User: The site I want a nanobody to hold is awkward. One part is a helix face carrying lysine and arginine, with a glutamate nearby. Beside it runs a strand whose backbone can pair with another strand, and between them lie small greasy side chains. A binder has to answer charge, backbone polarity and grease at once. The target is the ACT domain-containing protein from Candidatus Avacidaminococcus intestinavium, possibly only one domain of it.
Target sequence: MSDVLVVQASNEETLLPRLLRVLAQQGLKVKDLRMTISKDEQELELNIVLSTLCAEQAVRLLAKQVAVKNVVRTNRYWQDAI
Starting nanobody: QVQLVESGGGSVQPGESLRLSCQASGRIFSVLDMAWYRQAPGKQRELVARISDGGVMAYGDSAWGRFTISRDNTRNTVYLQMTSLNVEDTAVYYCNGALVGADGRIVGDDYWGRGTQVTVSS

Modelled complex:
């Protein structure tokens, strides 16, 4: 079962704190997190592992946040990254 | 209140493409989050793709990289473009519409179409 969300967004300094606040307000606890920023620093990607099974509510919540462009719900816990 | 009618289903061979459409009746289409779900025999219904009222897309693991959701608010229609189809994509595909609050919860009941069959076989 997967609880990994991949979020693609515009790079704003306040985005990550805002996303963490809204997840916490809804009782959606983060187990693990990775963030990467594009070479030109215009885009960011978050990989968010929730400690509960990923609910459709979390997908809908993230899709409502300013700067978010795309959300992917996947069953892969970390790609083996290089 | 809102009726959803899917179309575009049918039988195709592996590797082929298919586009599903969902036409909504009613005046609130532009404020709804729209989604495609599918259910194969013996399996639970699963999210394929969702598009918010603001155009933000979300994809399930089975759809990522192959399927694209889009919407046209002037025609009250949501689309699912499916490419690189394989046998595992055989299912009834359902259109879903929901009013979604800022907290990600559905307000009231969501709306479902009756479904359209997609069959991928050689």
């Amino acid at each position: 079962m997967s609880d990994v969300l991949v979020v693609q967004a515009s790079n704003e300094e306040t985005l990550l704190p805002r996303l963490l606040r809204v997840l916490a307000q809804q009782g959606l606890k983060v187990k693990d997190l990775r963030m990467t920023i594009s070479k030109d620093e215009q885009e960011l990607e978050l990989n968010i592992v929730l400690s509960t099974l990923c609910a459709e509510q979390a997908v809908r919540l993230l899709a409502k946040q300013v700067a978010v462009k795309n959300v992917v719900r996947t069953n892969r816990y970390w790609q083996d990254a290089i | 209140q809102v009726q959803l009618v899917e179309s575009g289903g049918g039988s195709v061979q592996p590797g082929e493409s298919l586009r599903l459409s969902c036409q909504a009746s009613g005046r609130i289409f532009s404020v709804l989050d729209m989604a495609w779900y599918r259910q194969a025999p013996g399996k639970q219904r699963e999210l394929v793709a969702r598009i918010s009222d603001g155009g933000v897309m979300a994809y399930g693991d089975s759809a990522w990289g192959r399927f694209t959701i889009s919407r046209d608010n002037t025609r009250n229609t949501v689309y699912l473009q499916m490419t690189s189809l394989n046998v595992e994509d055989t299912a009834v595909y359902y259109c879903n519409g929901a009013l979604v609050g800022a907290d990600g919860r559905i307000v009231g009941d969501d709306y479902w179409g009756r479904g359209t069959q997609v069959t991928v076989s050689s």
How does the starting design meet this site?

Reply: Mostly through CDR2 and CDR3. Binder D33 and D53 form salt bridges with target K64, and R50 forms one with target E56 while lying near the like-charged R60. V56 sits against target A63, V68 and K69. The backbones of M57, Y59 and D61 hydrogen-bond along the target strand at V71 and R73. In CDR3, the backbones of D103 and G104 bond to target Q57 and R60. All of this, structures and binding outcomes alike, is computed; none of it is an experimental finding.

User: Step 1 makes three substitutions: R to W at position 50, S to K at position 52 and D to E at position 103. R50 bridges target E56, S52 only grazes A63, and D103 uses its backbone to reach Q57. Does this variant lose or gain predicted affinity relative to the current lead, which is the starting design?

Reply: It loses affinity, by a large predicted margin, so the start remains the current lead. The model cannot place the variant reliably, so its new contacts are unknown. One plausible reason is charge: W50 gives up the partner of E56, and K52 adds a positive group near K64. The three effects can't be separated.

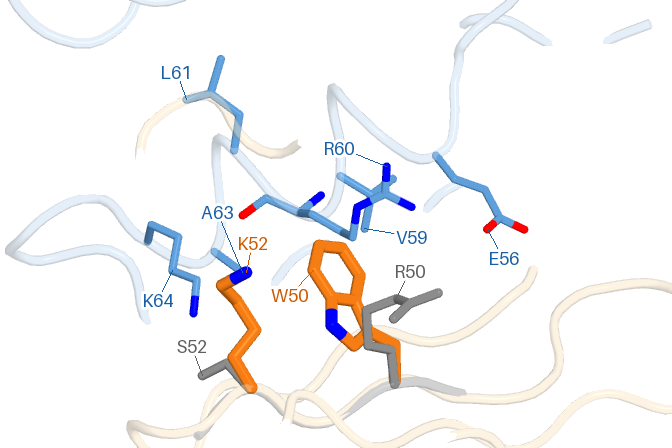
Close-up of R50W and S52K laid onto the earlier design's pose, with the old side chains gray, the new ones orange and target residues E56, V59, R60, L61, A63 and K64 blue. These views use one predicted model apiece and draw its polar contacts as dashes; the text goes by what most predictions agree on, which may be fewer bonds.

User: Step 2 pairs A to V at position 58 with R to G at position 105. A58 rests on target V71, and R105 lies against target Q57. Rate the pair as positive, negative or null for predicted affinity.

Reply: Positive, most likely, and by a large predicted margin. The variant becomes the current lead. V58 now sits against target V59, while G105 makes only slight contact with Q57 and R60. The modelled salt bridges from D33 and D53 to K64 disappear, so the contacts don't fully explain the gain. Removing a positive charge near R60 may help, but the pair shares the credit.

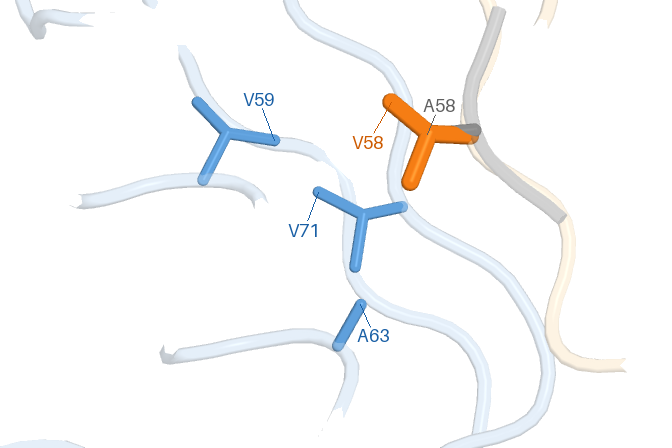
Close-up of A58V with target residues V59, A63 and V71.

User: Step 3 is a single substitution, S to T at position 52. S52 has no lasting contact with the target. Is it true that this change would leave predicted binding unaffected?

Reply: No, binding is predicted to rise clearly, and T52 is carried forward in the new current lead. T52 now touches target K64. The D33 and D53 salt bridges to K64 are back in the model, and framework W64 meets target V6. The likely reason is size: threonine's extra methyl group gives a small side chain something to rest on K64.

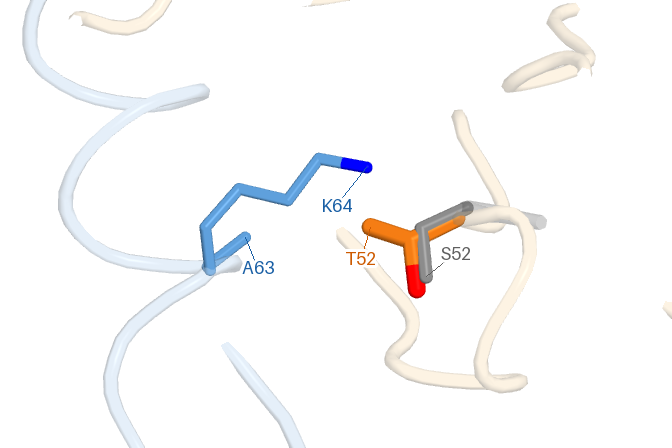
Close-up of S52T with target residues A63 and K64.

User: Step 4 changes V to I at position 100, where the valine lies against target R60 and K64. True or false: this would cost the binder some of its predicted binding.

Reply: False; predicted binding is retained, about level with the current lead, which stays unchanged. I100 keeps both neighbours, though D61 no longer rests on target R76. Valine and isoleucine are both greasy and close in size, which probably explains the small effect.

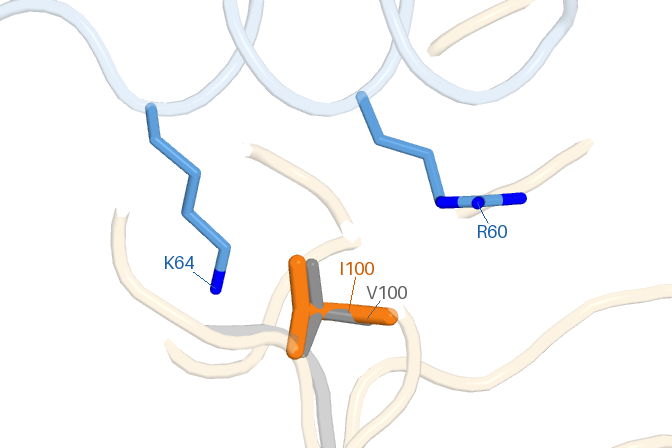
Close-up of V100I with target residues R60 and K64.

User: Step 5 is D to W at position 53, replacing an acid that bridges target K64. Would it leave the binder binding the target any differently from the current lead, as predicted?

Reply: Yes, much more weakly, according to the prediction. The current lead stands. No reliable placement of W53 emerges, so its contacts can't be described. Since this is the only change, the loss belongs to it: a bulky, uncharged side chain probably cannot replace a negative charge facing a lysine.

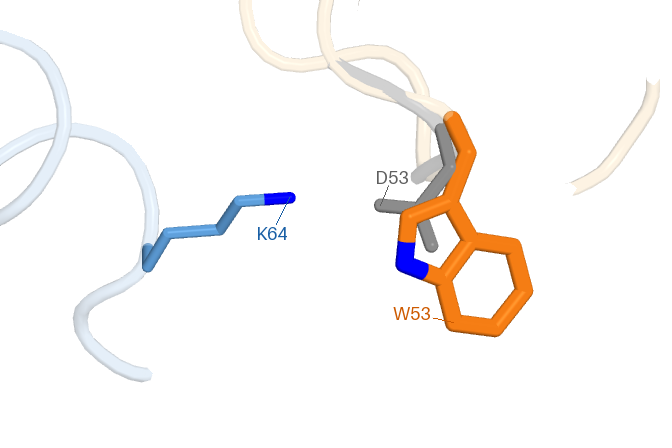
Close-up of D53W laid onto the earlier design's pose, with target residue K64.

User: Step 6 enlarges three residues: V to I at position 56, V to L at position 58 and G to L at position 104. V56 nestles against target A63, V68 and K69, V58 meets V59, and G104 bonds to R60 through its backbone. Does the variant lose or gain predicted affinity?

Reply: It loses affinity, and the predicted drop is large. The current lead is kept. The model gives no trustworthy pose for the trio. Added bulk in a close-fitting interface is a reasonable suspect, but this step can't say which residue is responsible.

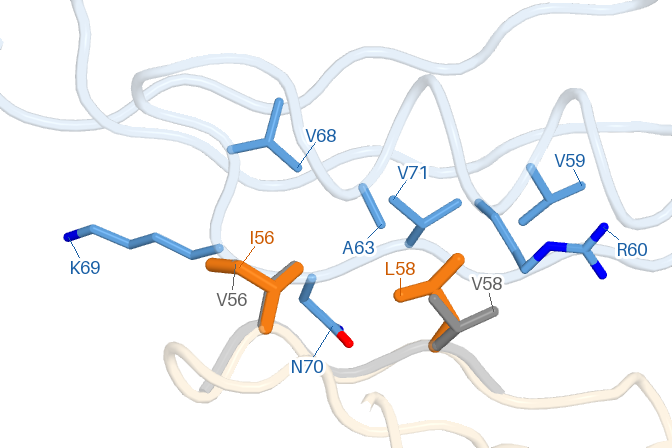
Close-up of V56I and V58L laid onto the earlier design's pose, with target residues V59, R60, A63, V68, K69, N70 and V71.

User: Step 7 tests position 104 alone, G to T. The glycine's backbone bonds to target R60. Rate it as positive, negative or null for predicted affinity.

Reply: Negative, most likely, and strongly so. The current lead does not change. The modelled pose is again too uncertain to read contacts from. With only one substitution, the cause is position 104 itself. Glycine has no side chain, so even a modest one may be too much here.

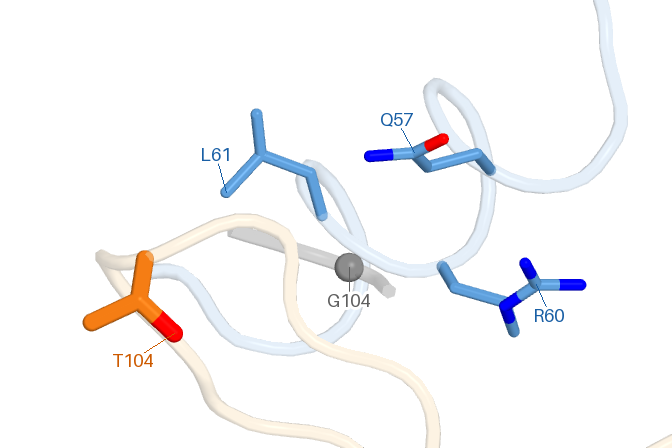
Close-up of G104T laid onto the earlier design's pose, with target residues Q57, R60 and L61.

User: Step 8 returns to CDR2 with V to D at position 56, M to Q at position 57 and V to M at position 58. V56 covers target A63, V68 and K69, M57 pairs by backbone with K69 and V71, and V58 meets V59. Is it true that predicted binding would be unaffected?

Reply: No, it is predicted to drop sharply, and the current lead holds. The variant's contacts can't be modelled with confidence. D56 would put a charge beside greasy A63 and V68, a likely problem, but the other two changes may contribute.

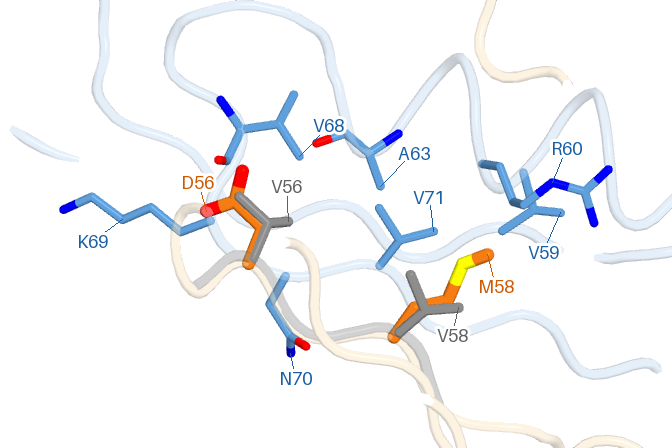
Close-up of V56D and V58M laid onto the earlier design's pose, with target residues V59, R60, A63, V68, K69, N70 and V71.

User: Step 9 is V to T at position 31 in CDR1, a residue with no lasting target contact. True or false: it would cost the binder some of its predicted binding.

Reply: False; binding is predicted to stay about the same, and the current lead is kept as it was. T31 doesn't engage the target either, which fits the result. The only modelled loss is D61's contact with target R76.

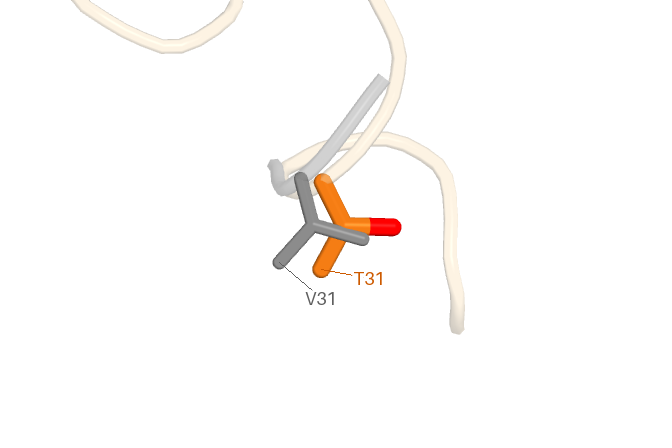
Close-up of V31T, where no target residue is near enough to be drawn.

User: Step 10 combines V to M at position 58, A to W at position 102 and G to L at position 105. V58 touches target V59, A102 just reaches L61, and G105 lies lightly by Q57 and R60. Would this variant bind any differently from the current lead, as predicted?

Reply: Yes, more weakly, by a clear predicted margin, so it is not adopted. M58 does reach V59, R60 and A63, L105 rests on Q57, and W102 comes near L61 and K64. However, the R50 salt bridge with target E56 is gone. Losing that charge pair may outweigh the added greasy contact, though no single substitution can be blamed.

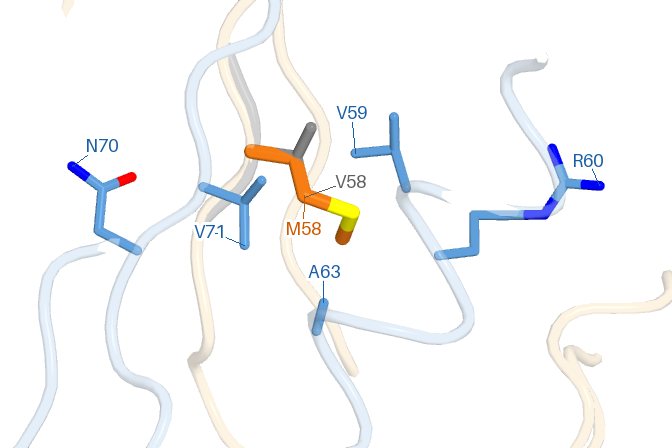
Close-up of V58M with target residues V59, R60, A63, N70 and V71.

User: Step 11 makes D to A at position 33, D to S at position 53 and I to F at position 106. Both aspartates bridge target K64, and I106 leans on R60. Does the variant lose or gain predicted affinity?

Reply: It loses affinity, with a large predicted drop, and the current lead survives. No dependable pose is available. Removing both negative charges that face K64 is the likeliest reason, although F106 changes too.

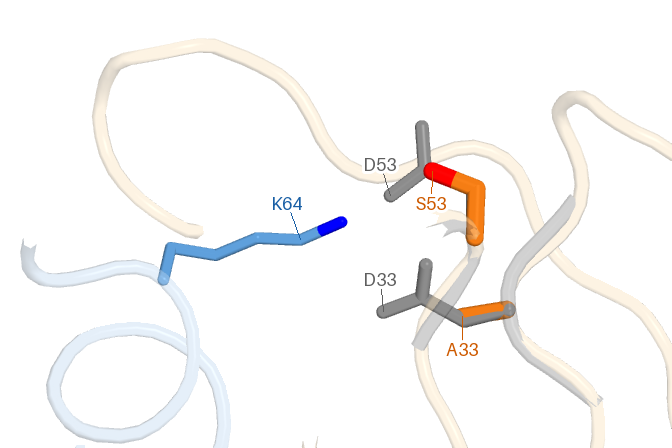
Close-up of D53S and D33A laid onto the earlier design's pose, with target residue K64.

User: Step 12 keeps D53 but makes D to S at position 33, D to Y at position 103 and I to V at position 106. D33 bridges target K64, D103 bonds to Q57 through its backbone, and I106 touches R60. Rate the set as positive, negative or null for predicted affinity.

Reply: Negative, most likely, and by a wide margin. The current lead is retained. The model is unsure where this variant sits, so its contacts remain open. Losing the acid at 33 again fits the drop, but the set doesn't isolate it.

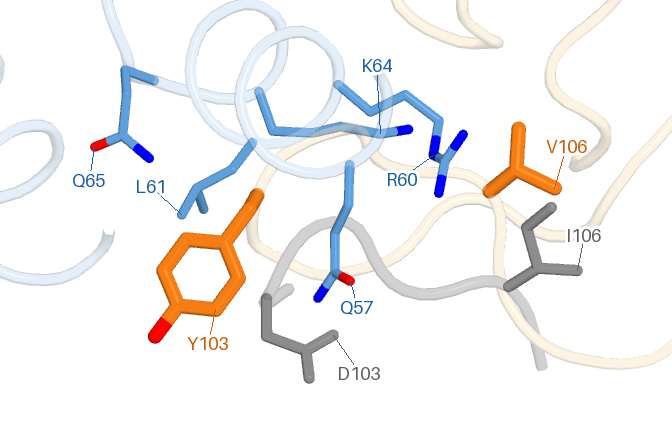
Close-up of D103Y and I106V laid onto the earlier design's pose, with target residues Q57, R60, L61, K64 and Q65.

User: Step 13 pairs M to T at position 57 with V to I at position 100. M57 holds target K69 and V71 by backbone hydrogen bonds, and V100 lies on R60 and K64. Is it true that predicted binding would be unaffected?

Reply: Yes, essentially unaffected, by the prediction, so the pair is not carried forward. T57 keeps the backbone bonds and adds a hydrogen bond to target N70, while I100 keeps its neighbours. The strand pairing comes from the backbone, which may be why the side chain at 57 can change.

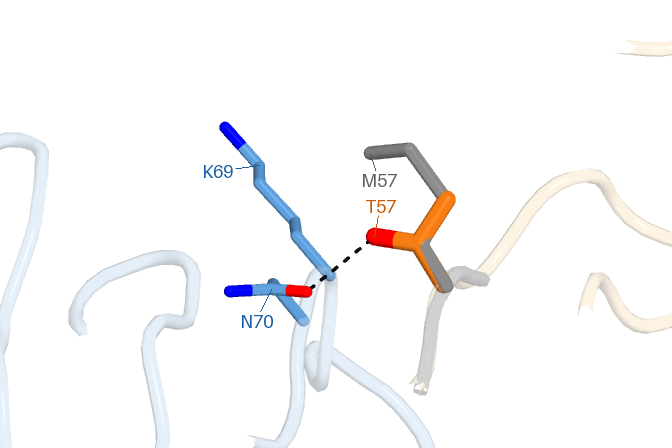
Close-up of M57T with target residues K69 and N70.

User: Step 14 makes D to E at position 33, R to S at position 50 and D to Y at position 103. D33 bridges target K64, R50 bridges E56, and D103's backbone bonds to Q57. True or false: this would cost the binder some of its predicted binding.

Reply: True, a clear share of binding is predicted to be lost, and the current lead stays. E33 turns to target R60 instead of K64, S50 makes no lasting contact, and D53 loses its bridge to K64. Y103 still has the backbone bond to Q57. The lost charge pairs probably matter most, but the changes come together.

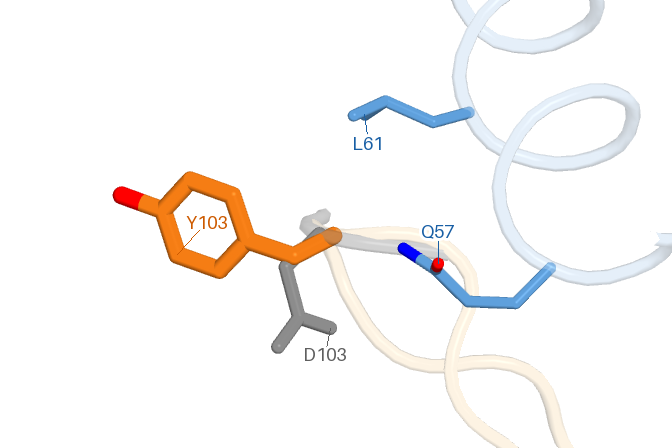
Close-up of D103Y with target residues Q57 and L61.

User: Step 15 repeats M to T at position 57 and V to I at position 100, and adds L to R at position 99. M57 and V100 have the contacts already described, while L99 has no lasting one. Would this variant bind any differently from the current lead, as predicted?

Reply: Yes, more strongly, by a clear predicted margin, and all three substitutions enter the new current lead. T57 again bonds to target N70, and I100 stays on R60 and K64. D61's contact with R76 and I106's with R60 fade. The first two changes were neutral as a pair, so R99 appears to make the difference. Yet it has no lasting target contact, and the contacts don't explain its benefit.

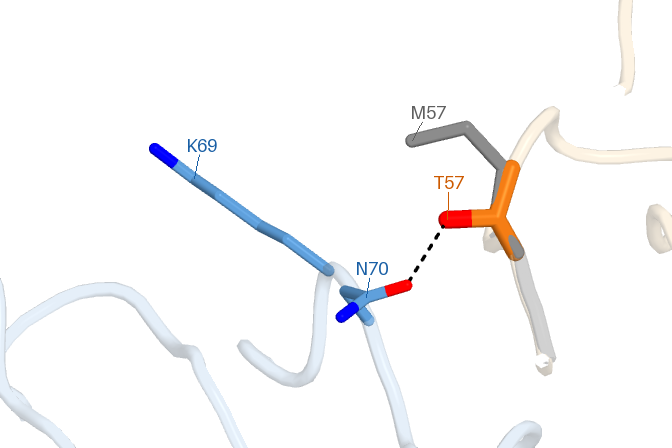
Close-up of M57T with target residues K69 and N70.

User: Step 16 makes Y to A at position 59, G to R at position 105 and I to A at position 106. Y59 covers target N70 and pairs by backbone with V71 and R73, G105 lies near Q57 and R60, and I106 lightly meets R60. Does the variant lose or gain predicted affinity?

Reply: It loses affinity, a clear predicted drop, and the current lead is unchanged. A59 keeps the backbone bonds but not the cover over N70. R105 rests on Q57, A106 touches nothing lastingly, and T52 lets go of K64. Trimming two large side chains probably costs contact, with the shares unknown.

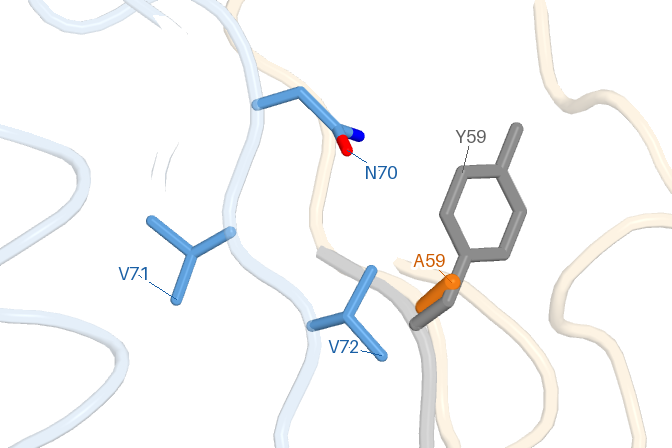
Close-up of Y59A with target residues N70, V71 and V72.

User: Which design is the overall best, then?

Reply: The one from step 15, predicted to bind far better than the start. It carries V58, G105, T52, T57, R99 and I100.
Final design: QVQLVESGGGSVQPGESLRLSCQASGRIFSVLDMAWYRQAPGKQRELVARITDGGVTVYGDSAWGRFTISRDNTRNTVYLQMTSLNVEDTAVYYCNGARIGADGGIVGDDYWGRGTQVTVSS

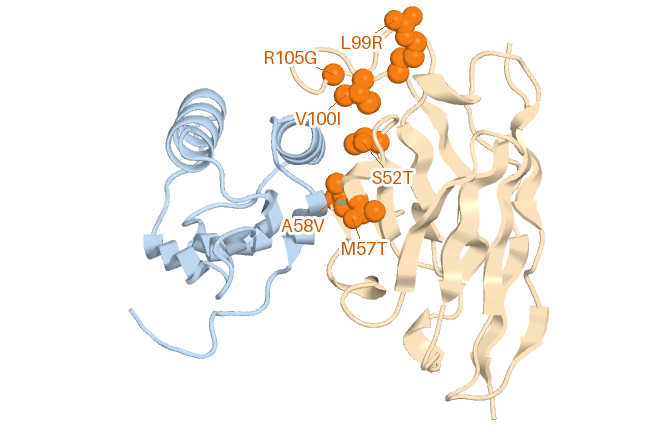
The whole final complex, with the target pale blue, the binder pale orange and the side chains that differ from the start as orange spheres.

User: What does this target want from a binder?

Reply: The predictions favor acids facing target K64. D53 is the firmest case, since tryptophan there fails alone; D33 looks similar, but its replacements always came with other changes. R50 suits target E56, and both its replacements sat in weaker sets.

Against the strand, the predictions favor backbone pairing from 57, 59 and 61. Position 57 accepts threonine, while Y59 seems worth keeping for its cover over N70. Medium-sized greasy residues suit 56 and 58: valine is the best seen at both, though the alternatives were never tested alone. At 52, a small threonine beats serine, and a lysine near K64 looks unwise.

In CDR3, G104 should stay glycine, as threonine alone is predicted to be very costly. Position 100 takes valine or isoleucine equally well. Glycine at 105 is a tentative preference, and R99 helps for reasons the contacts don't show. What to avoid is losing the acids near K64, placing charge against the greasy patch, and assuming that more bulk means better binding.